Minibinder substitutions against a Mycobacteriaceae serine/threonine protein kinase

Target kinase sequence, possibly a single domain: MDTGARCDENQTLMAYGRTSKSLVVICVNRDGGLEYRGVRLSDNAPLHLPITRSSDGTLVASNDGVTYAVSPTQILVSSGNDVIYKDSWIEFKEASFSQSGTSSSATTTGSPTTTVSTTTVTVTSSVTPTTTKPAG

Starting binder, 71 residues: QLPARGAVNISEDDFFRLNRAAQDLPLSSDDLQEVIEYSYELYMLFRQGRRSAEAVNLYRRLYDIYERARQ

Folding the sequences together gives this model.
């Protein structure tokens, strides 16, 4: 079949997983937020959810009482304590993002001002004040 | 269209276009892993506002994968 799950042009592909019944990609938004994008292979039905990383590295999304947990070994979908769907990845790829060091040549150059003048001003950094809190 | 492999300046939009285009190709397992790793690393550089030579090199690696896969 094809890869019907993919990130939008304003997102970056961070992980890809395939089970016998679904395709899943994890996308990182420009602001650092993550999105789960899954496709059910039987009917190509899409599902897009915001997702976050928990302390053990598992990515977790919730929608209407249903939890979607993505780890390097499996996808687990549950409602409360009931497992609705669980499957191991046939194929799974992910970015090596744990501790790659922030800067290899963190020098100097000019500030990013120059790039701003050509970007469309779709800057809706939203109302959240997040200018100085990257953990880097 | 996408900047050529030899381009010396790569915009953030160029990177996102390349990343999106590569997702549409039938990538081998190893190529998909490299696309994911290089794309995320380049994303991290752009998130920090950096346009270093390393960012250009990462773009070139992504471009090479993309070009090979579509042939």
């Amino acid at each position: 079949m094809d890869t019907g799950a993919r990130c939008d042009e304003n997102q970056t592909l961070m992980a890809y997983g395939r089970t016998s019944k679904s395709l899943v990609v994890i996308c990182v938004n420009r602001d650092g937020g993550l999105e789960y994008r899954g496709v059910r292979l039987s009917d190509n039905a899409p599902l897009h959810l915001p997702i976050t990383r928990s302390s053990d590295g598992t990515l977790v999304a919730s929608n209407d009482g249903v939890t979607y947990a993505v780890s390097p070994t499996q996808i687990l979908v549950s409602s409360g304590n009931d497992v609705i769907y669980k499957d191991s990845w046939i194929e799974f790829k992910e970015a090596s993002f744990s501790q790659s060091g922030t800067s290899s040549s963190a020098t100097t150059t000019g500030s990013p001002t120059t790039t701003v003048s050509t970007t469309t001003v779709t800057v809706t950094s939203s109302v959240t004040p997040t200018t100085t809190k990257p953990a880097g | 269209q996408l900047p050529a492999r030899g381009a010396v300046n790569i915009s953030e939009d160029d990177f996102f276009r390349l990343n999106r285009a590569a997702q549409d190709l039938p990538l081998s397992s190893d190529d998909l892993q490299e696309v994911i790793e290089y794309s995320y690393e380049l994303y991290m550089l752009f998130r920090q506002g950096r346009r270093s030579a390393e960012a250009v090199n990462l773009y070139r690696r992504l471009y090479d994968i993309y070009e090979r896969a579509r042939q």

The site was a set of target strands bordered by loops. The binder's second helix lay along the strands, with Ile36 against target Leu13 to Ala15 and Lys93 to Ala95, Tyr40 among target Met14, Val28 and Phe97, and Tyr43 beside target Thr12 and Arg30. The first helix faced mainly loops, where its Asp13 and Asp24 formed salt bridges with target Arg30 and Arg6, respectively. All structures and outcomes here were computed, with no binding measurements behind them.

The first variant, Ala22→Leu in the binder, seemed to help predicted binding and became the running best. Neither side chain made steady target contact from this spot in the first helix. Elsewhere, binder Arg47 gained packing and a backbone hydrogen bond at target Arg30, while binder Asn19 lost its bond to the target Leu13 backbone. The benefit was presumably indirect.

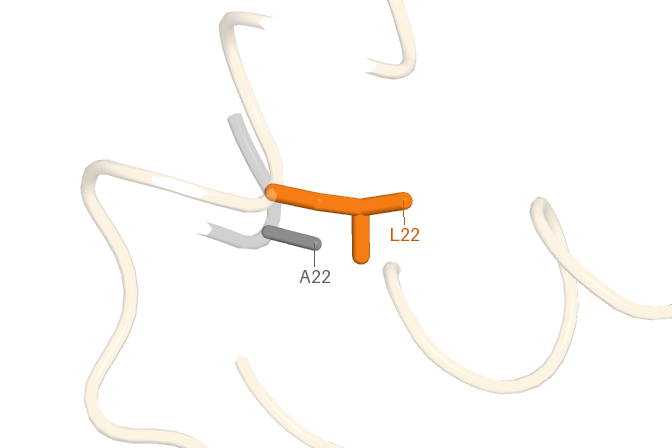
Ala22→Leu, with the old side chain gray and the new one orange; target residues, blue in close-ups, were too distant to draw here. In every panel, a dashed line is a polar contact in that particular model; the text follows the consensus of the predictions, so the two can differ.

Arg20→Phe, Gln23→Ile and Gln33→Asn in the binder weakened modelled binding and were dropped. Phe20 removed a positive charge near target Arg6, but Ile23, lacking an amide, lost the hydrogen bond to the target Cys7 backbone. Asn33 bonded to target Tyr16 instead of the Glu94 backbone. The binder also shifted and its Ser29 released target Lys93, so no single cause stood out.

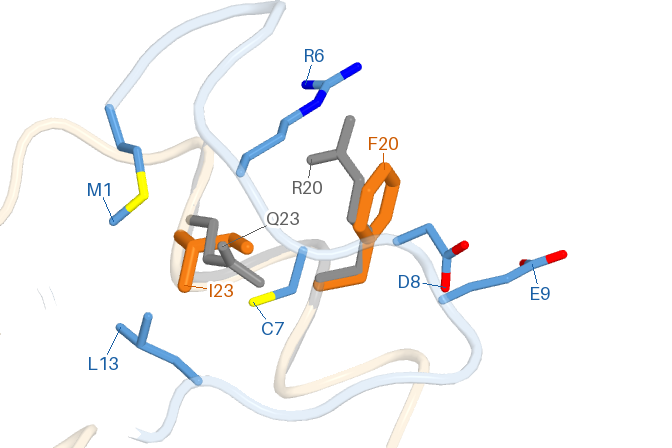
Gln23→Ile and Arg20→Phe near target Arg6, Cys7, Asp8 and Glu9, with the old binder overlaid on the new pose.

For Gln23→Glu with Tyr43→Thr, the computed call was worse, and the running best stood. Binder Glu23 gained a salt bridge to target Arg6 but left Cys7 and Leu13. Binder Thr43 hydrogen-bonded to target Thr12, yet no longer reached Val28, Arg30 or the Asn29 and Gly32 backbones. The new polar contacts apparently did not repay those losses.

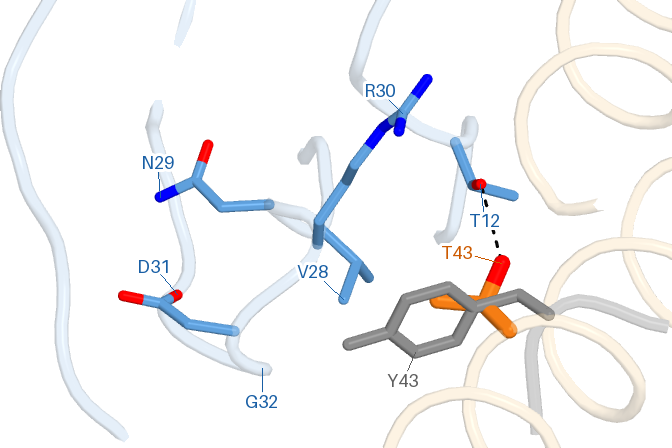
Tyr43→Thr beside target Thr12 and Val28 through Gly32.

Leu27→Trp with Leu32→Glu appeared to hurt predicted binding and was not kept. In the binder's loop, Trp27 rested against target Met1 without the earlier backbone hydrogen bond. In the second helix, Glu32 gave up contact with target Tyr16 and sat close to target Glu91, plausibly trading hydrophobic packing for charge repulsion.

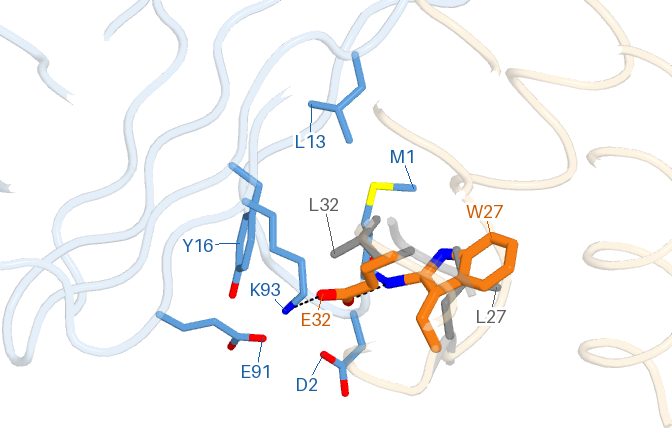
Leu32→Glu and Leu27→Trp with target Met1, Tyr16, Glu91 and Lys93.

Ile36→Val and Arg47→Glu, both in the binder's second helix, greatly weakened predicted binding and were discarded. The binder could no longer be placed reliably, leaving only the old contacts to reason from. Valine may have underfilled the space Ile36 occupied on the strands, and glutamate could not donate a hydrogen bond to the target Arg30 backbone as arginine could.

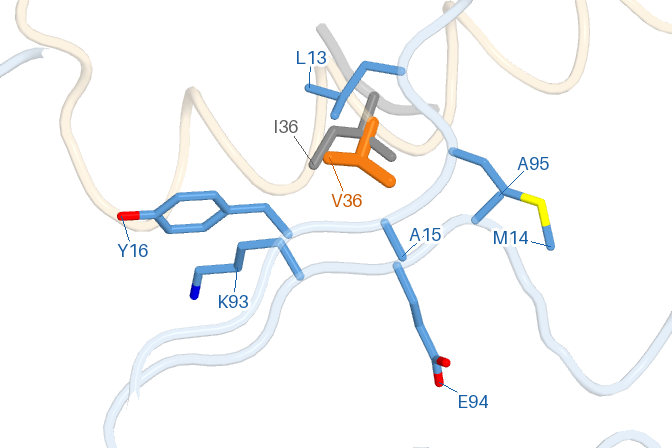
Ile36→Val with target Leu13 through Tyr16 and Lys93 through Ala95.

The computed call on Glu37→Asn with Glu41→Gly was no real difference, so the running best stayed. Binder Asn37 gained a hydrogen bond to the target Ser96 backbone, while position 41 still had no steady partner. The binder moved, and its Gln23 lost packing against target Cys7 and Leu13. Gains and losses may have cancelled.

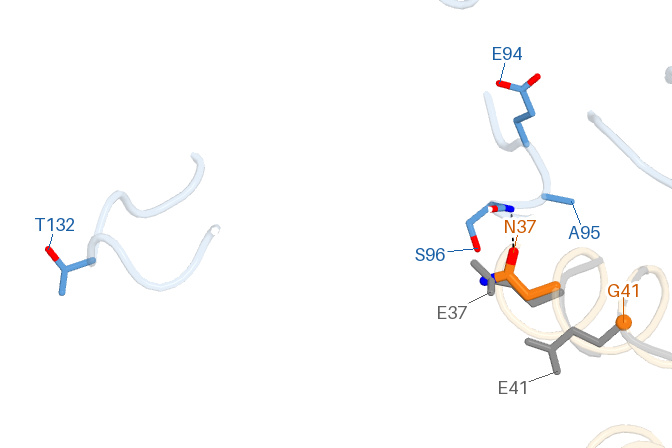
Glu37→Asn and Glu41→Gly near target Glu94, Ala95 and Ser96.

Phe15→Ala with Glu41→Arg seemed to help predicted binding greatly, and both joined Leu22 in the running best. Binder Ala15 gave up the ring's contact with target Thr12, while Arg41 reached target Phe97. Binder Asn19 now lay against target Thr12 and regained its Leu13 backbone bond, and binder Glu37 bonded to the target Ser96 backbone. Arginine pairs well with aromatic rings, and removing Phe15 may have let the first helix settle, but neither substitution was tested alone.

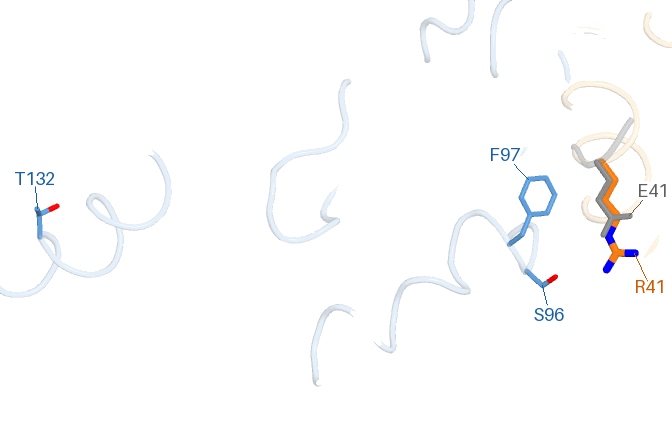
Glu41→Arg beside target Ser96, Phe97 and Thr132.

Asn19→Thr in the binder weakened modelled binding and was set aside. Threonine kept neither the packing against target Thr12 nor the hydrogen bond to the Leu13 backbone. Its shorter, branched side chain probably could not span the gap from the first helix to that strand.

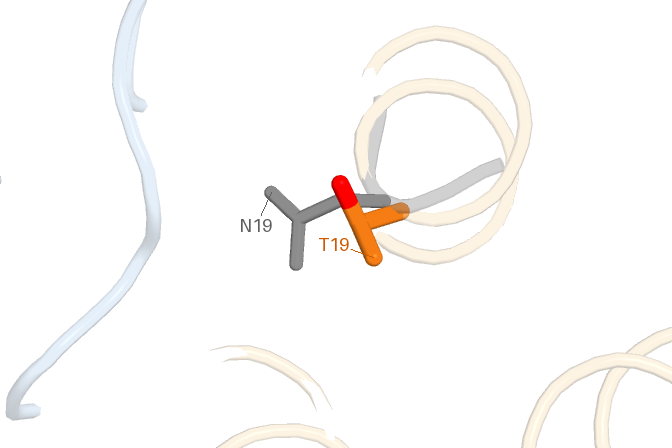
Asn19→Thr, with the old binder overlaid on the new pose and no target residue near enough to draw.

For Phe16→Trp, Leu27→Ile and Tyr40→Ala, the computed call was far worse, and none was retained. Binder Ala40 still touched target Met14 and Phe97 but lost Val28, Ala95 and Ser98, probably leaving a hydrophobic hollow unfilled. Binder Trp16 hydrogen-bonded to target Thr12 while losing Asn10 and Gln11, and Ile27 only grazed target Met1. Any of these could have contributed.

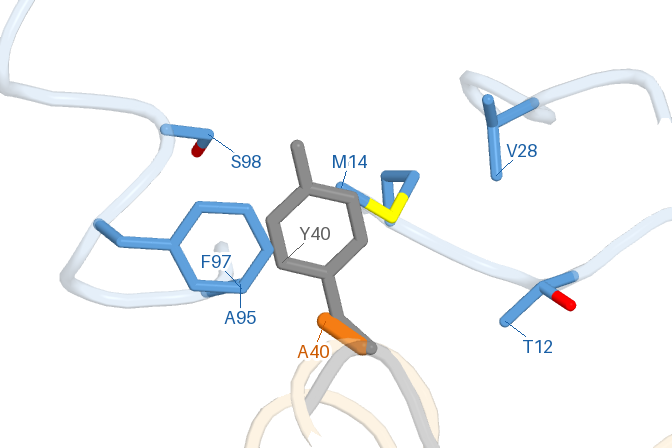
Tyr40→Ala among target Met14, Val28, Ala95, Phe97 and Ser98.

Pro26→Met, Gln33→Lys and Arg41→Phe seemed to hurt predicted binding and were dropped. Binder position 26 remained marginal to target Met1, and Lys33 still lay against target Lys93, now as a like charge. Phe41 did not keep arginine's contact with target Phe97, and binder Glu37 lost its hydrogen bonds to target Ser96. Arg41 may therefore have been supporting that edge of the interface.

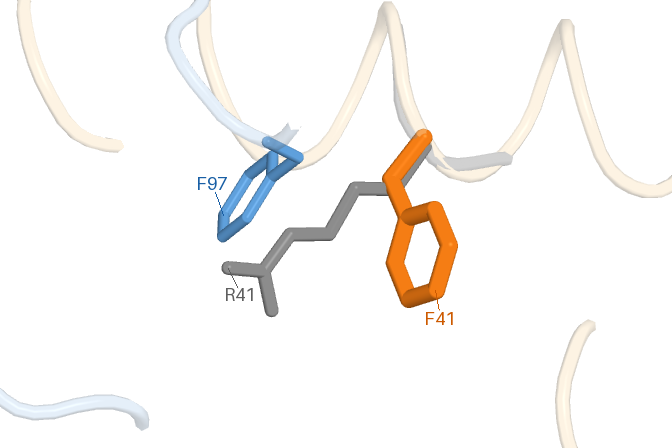
Arg41→Phe near target Phe97, with the old binder overlaid on the new pose.

Asp13→Glu, Leu25→Met and Arg47→His in the binder lowered expected binding, leaving the running best in place. Glu13 preserved the salt bridge to target Arg30, and Met25 lost only a glancing touch on target Met1. His47 kept the bond to the target Arg30 backbone but merely rested against Asp31, where arginine had hydrogen-bonded. These small differences did not clearly explain the decline.

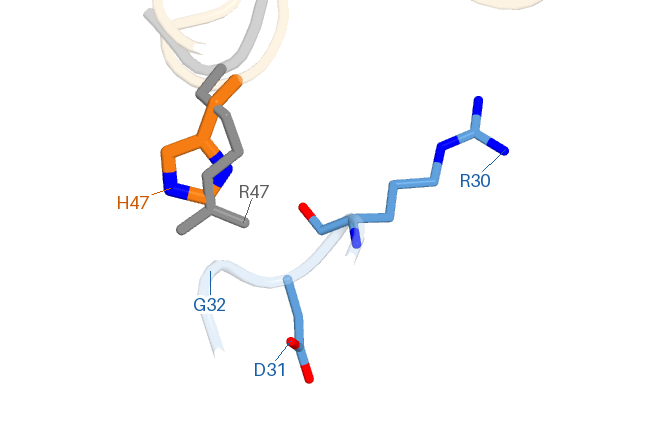
Arg47→His by target Arg30, Asp31 and Gly32, with the old binder overlaid on the new pose.

Glu12→Tyr, Phe16→Tyr and Gln33→Met drew a computed call of worse and were not carried forward. The binder's new Tyr12 found no steady partner, and its Tyr16 retained target Asn10, Gln11 and Arg30 but lost Thr12. Met33 lay against target Lys93 as glutamine had. The lost Thr12 packing offered at most a partial explanation.

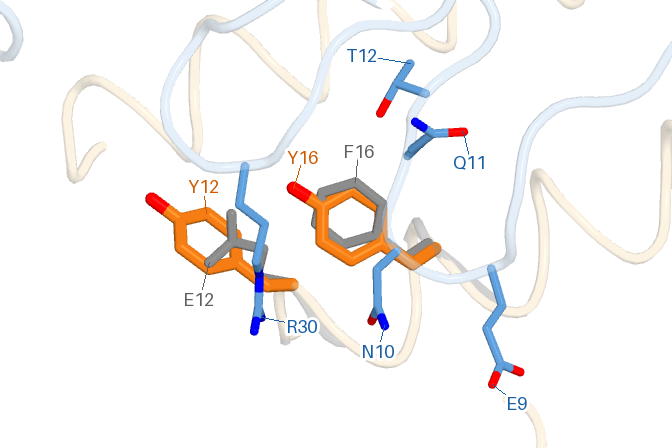
Phe16→Tyr and Glu12→Tyr near target Asn10, Gln11, Thr12 and Arg30, with the old binder overlaid on the new pose.

Leu42→Ile seemed not to matter for predicted binding, and the running best was unchanged. This position in the binder's second helix made no steady target contact with either side chain, consistent with its tolerating a similar hydrophobic residue.

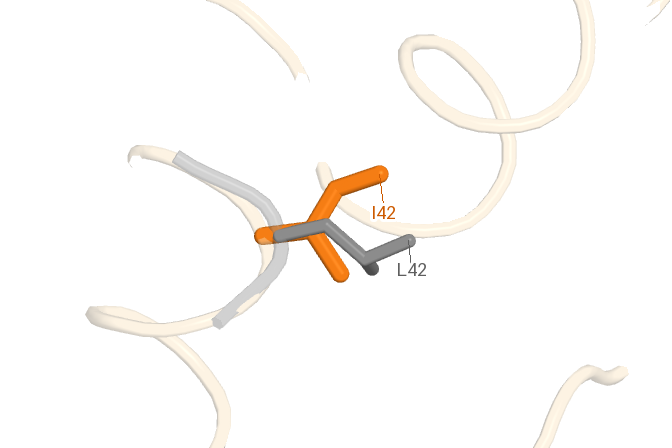
Leu42→Ile, with no target residue near enough to draw.

Leu32→Phe and Glu37→His in the binder weakened modelled binding and were rejected. Phe32 reached target Leu13 but left Met1, and binder Ile36 lost target Ala15, perhaps displaced by the larger ring. His37 touched target Ser96 without glutamate's hydrogen bonds to its backbone and side chain, which a carboxylate is well suited to accept.

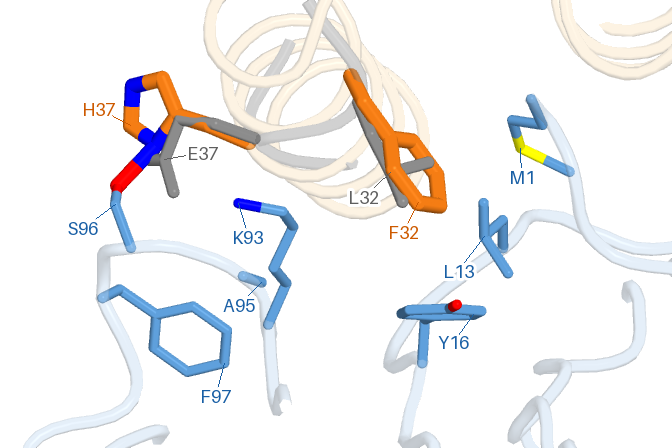
Leu32→Phe and Glu37→His with target Met1, Leu13, Tyr16, Lys93 and Ser96.

For Leu18→Met, Asn19→Thr and Leu42→Ile, the computed call was better, and all three entered the running best. Met18 and Ile42 had no steady target contact, and Thr19 only brushed target Thr12 and Leu13. Binder Ser39 gained a backbone hydrogen bond to target Thr12, while binder Leu27 lost its bond to target Met1. Alone, Thr19 had been unfavorable and Ile42 neutral, which implicated Met18 or the combination, possibly through repacking within the binder.

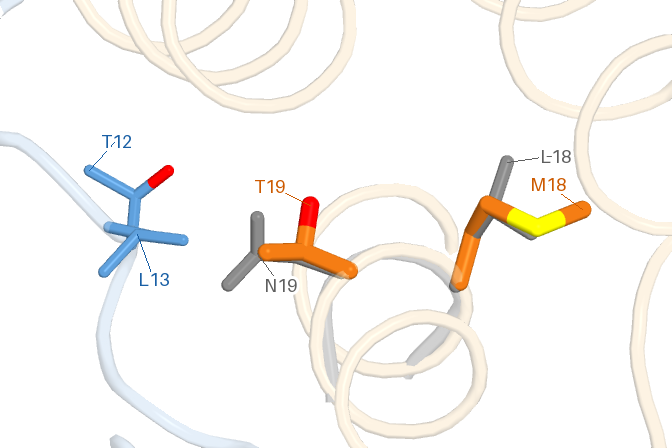
Asn19→Thr and Leu18→Met near target Thr12 and Leu13, with the old binder overlaid on the new pose.

Tyr43→Trp appeared to make little difference to predicted binding and was not adopted. Binder Trp43 still covered target Thr12 and Val28, and it hydrogen-bonded to the target backbone at Asn29 and Arg30 instead of Asn29 and Gly32. Together with the earlier threonine variant, this suggested that a large aromatic able to hydrogen-bond suited the position.

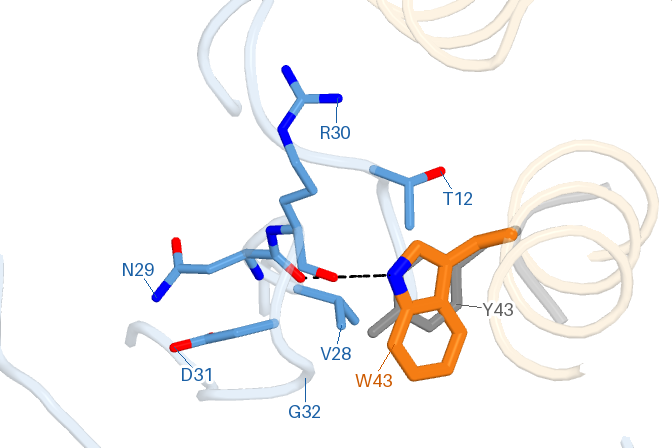
Tyr43→Trp against target Thr12 and Val28 through Gly32.

Gln33→Asn in the binder left modelled binding about as it was, and glutamine stayed. The shorter amide kept contact with target Lys93 but lost the bond to the Glu94 backbone, which apparently contributed little. That hinted that the earlier decline with Asn33 owed more to Phe20 or Ile23, although the background had since changed.

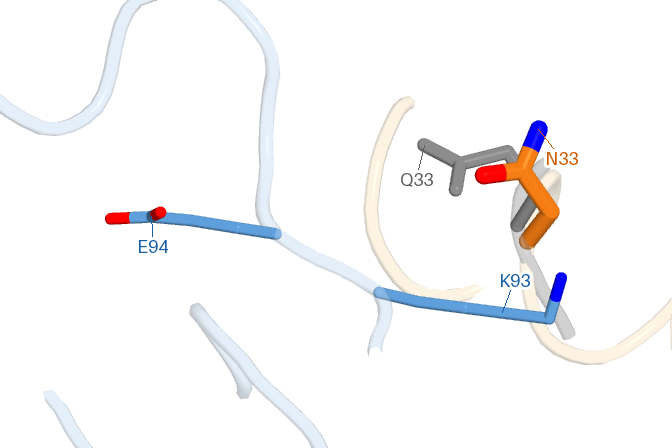
Gln33→Asn beside target Lys93 and Glu94.

The computed call on Asp13→Pro with Glu37→Leu was worse, and both were dropped. Binder Pro13 lost the salt bridge to target Arg30. Leu37, unable to hydrogen-bond through its side chain, left target Ala95 and Ser96 and only skimmed Gln99. The binder shifted, plausibly because both helices had lost polar anchors.

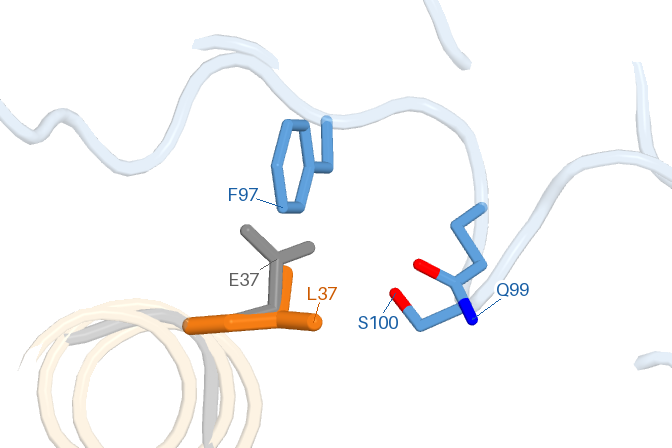
Glu37→Leu near target Phe97, Gln99 and Ser100, with the old binder overlaid on the new pose.

Glu12→Met, Ser39→Asn and Arg47→Asp seemed to hurt predicted binding severely and were discarded. Binder position 12 stayed peripheral, Asn39 touched target Thr12 without the backbone hydrogen bond, and Asp47 lost target Arg30. In the first helix, Arg20 came away from target Asp8 and Glu9. Both variants with an acid at binder position 47 fared far worse, perhaps repelled by target Asp31, though neither isolated that change.

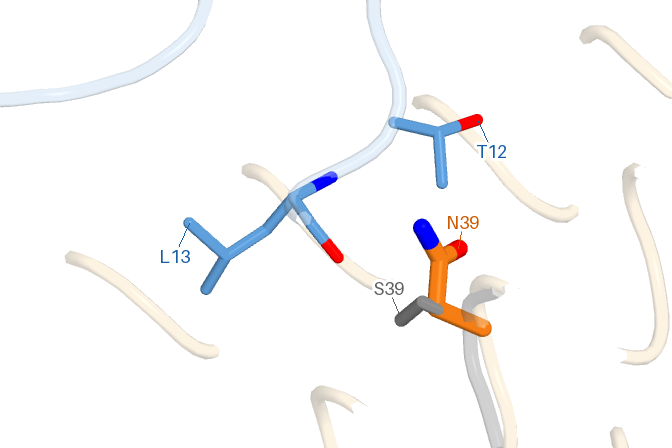
Ser39→Asn beside target Thr12 and Leu13.

The overall best design carried Phe15→Ala, Leu18→Met, Asn19→Thr, Ala22→Leu, Glu41→Arg and Leu42→Ile. It was predicted to bind far better than the start, with a confidently modelled interface.

Its sequence: QLPARGAVNISEDDAFRMTRALQDLPLSSDDLQEVIEYSYRIYMLFRQGRRSAEAVNLYRRLYDIYERARQ

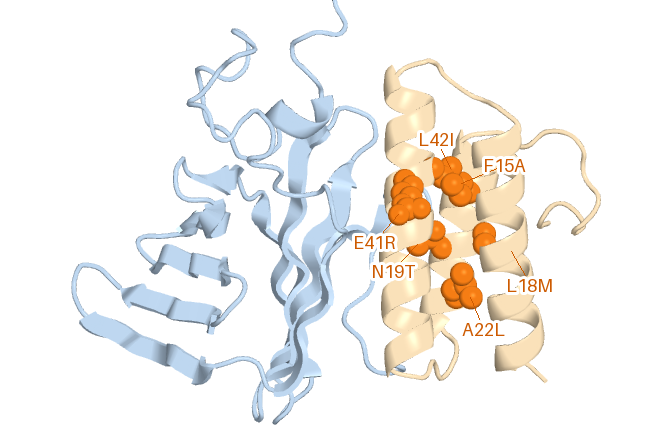
The whole final complex, with the target pale blue, the binder pale orange and side chains that differ from the start as orange spheres.

The predictions favored keeping the main contacts and adjusting their surroundings, since none of the retained substitutions made steady target contact in the final model. The binder's second helix carried the hydrophobic center: aliphatic Leu32 against target Tyr16 and Lys93, Ile36 across the strands, aromatic Tyr40 over target Met14, Val28 and Phe97, and tyrosine or tryptophan at 43 by target Thr12 and Val28.

Around that center, they favored a hydrogen-bond acceptor at binder position 37 for target Ser96, and an acid at 13 and arginine at 47 for target Arg30. Binder Phe16 covered target Glu9 to Thr12, Gln23 supplied an amide for the target Cys7 backbone, and Asp24, never varied, paired with target Arg6. Binder positions 33 and 42 tolerated conservative swaps.

The predictions argued against shrinking binder positions 36, 40 or 43, placing acids at 32 or 47, enlarging Phe16, or removing the hydrogen bonds at 23 and 37. Those warnings came from grouped substitutions, so each was less certain for an individual residue than for the variant that contained it.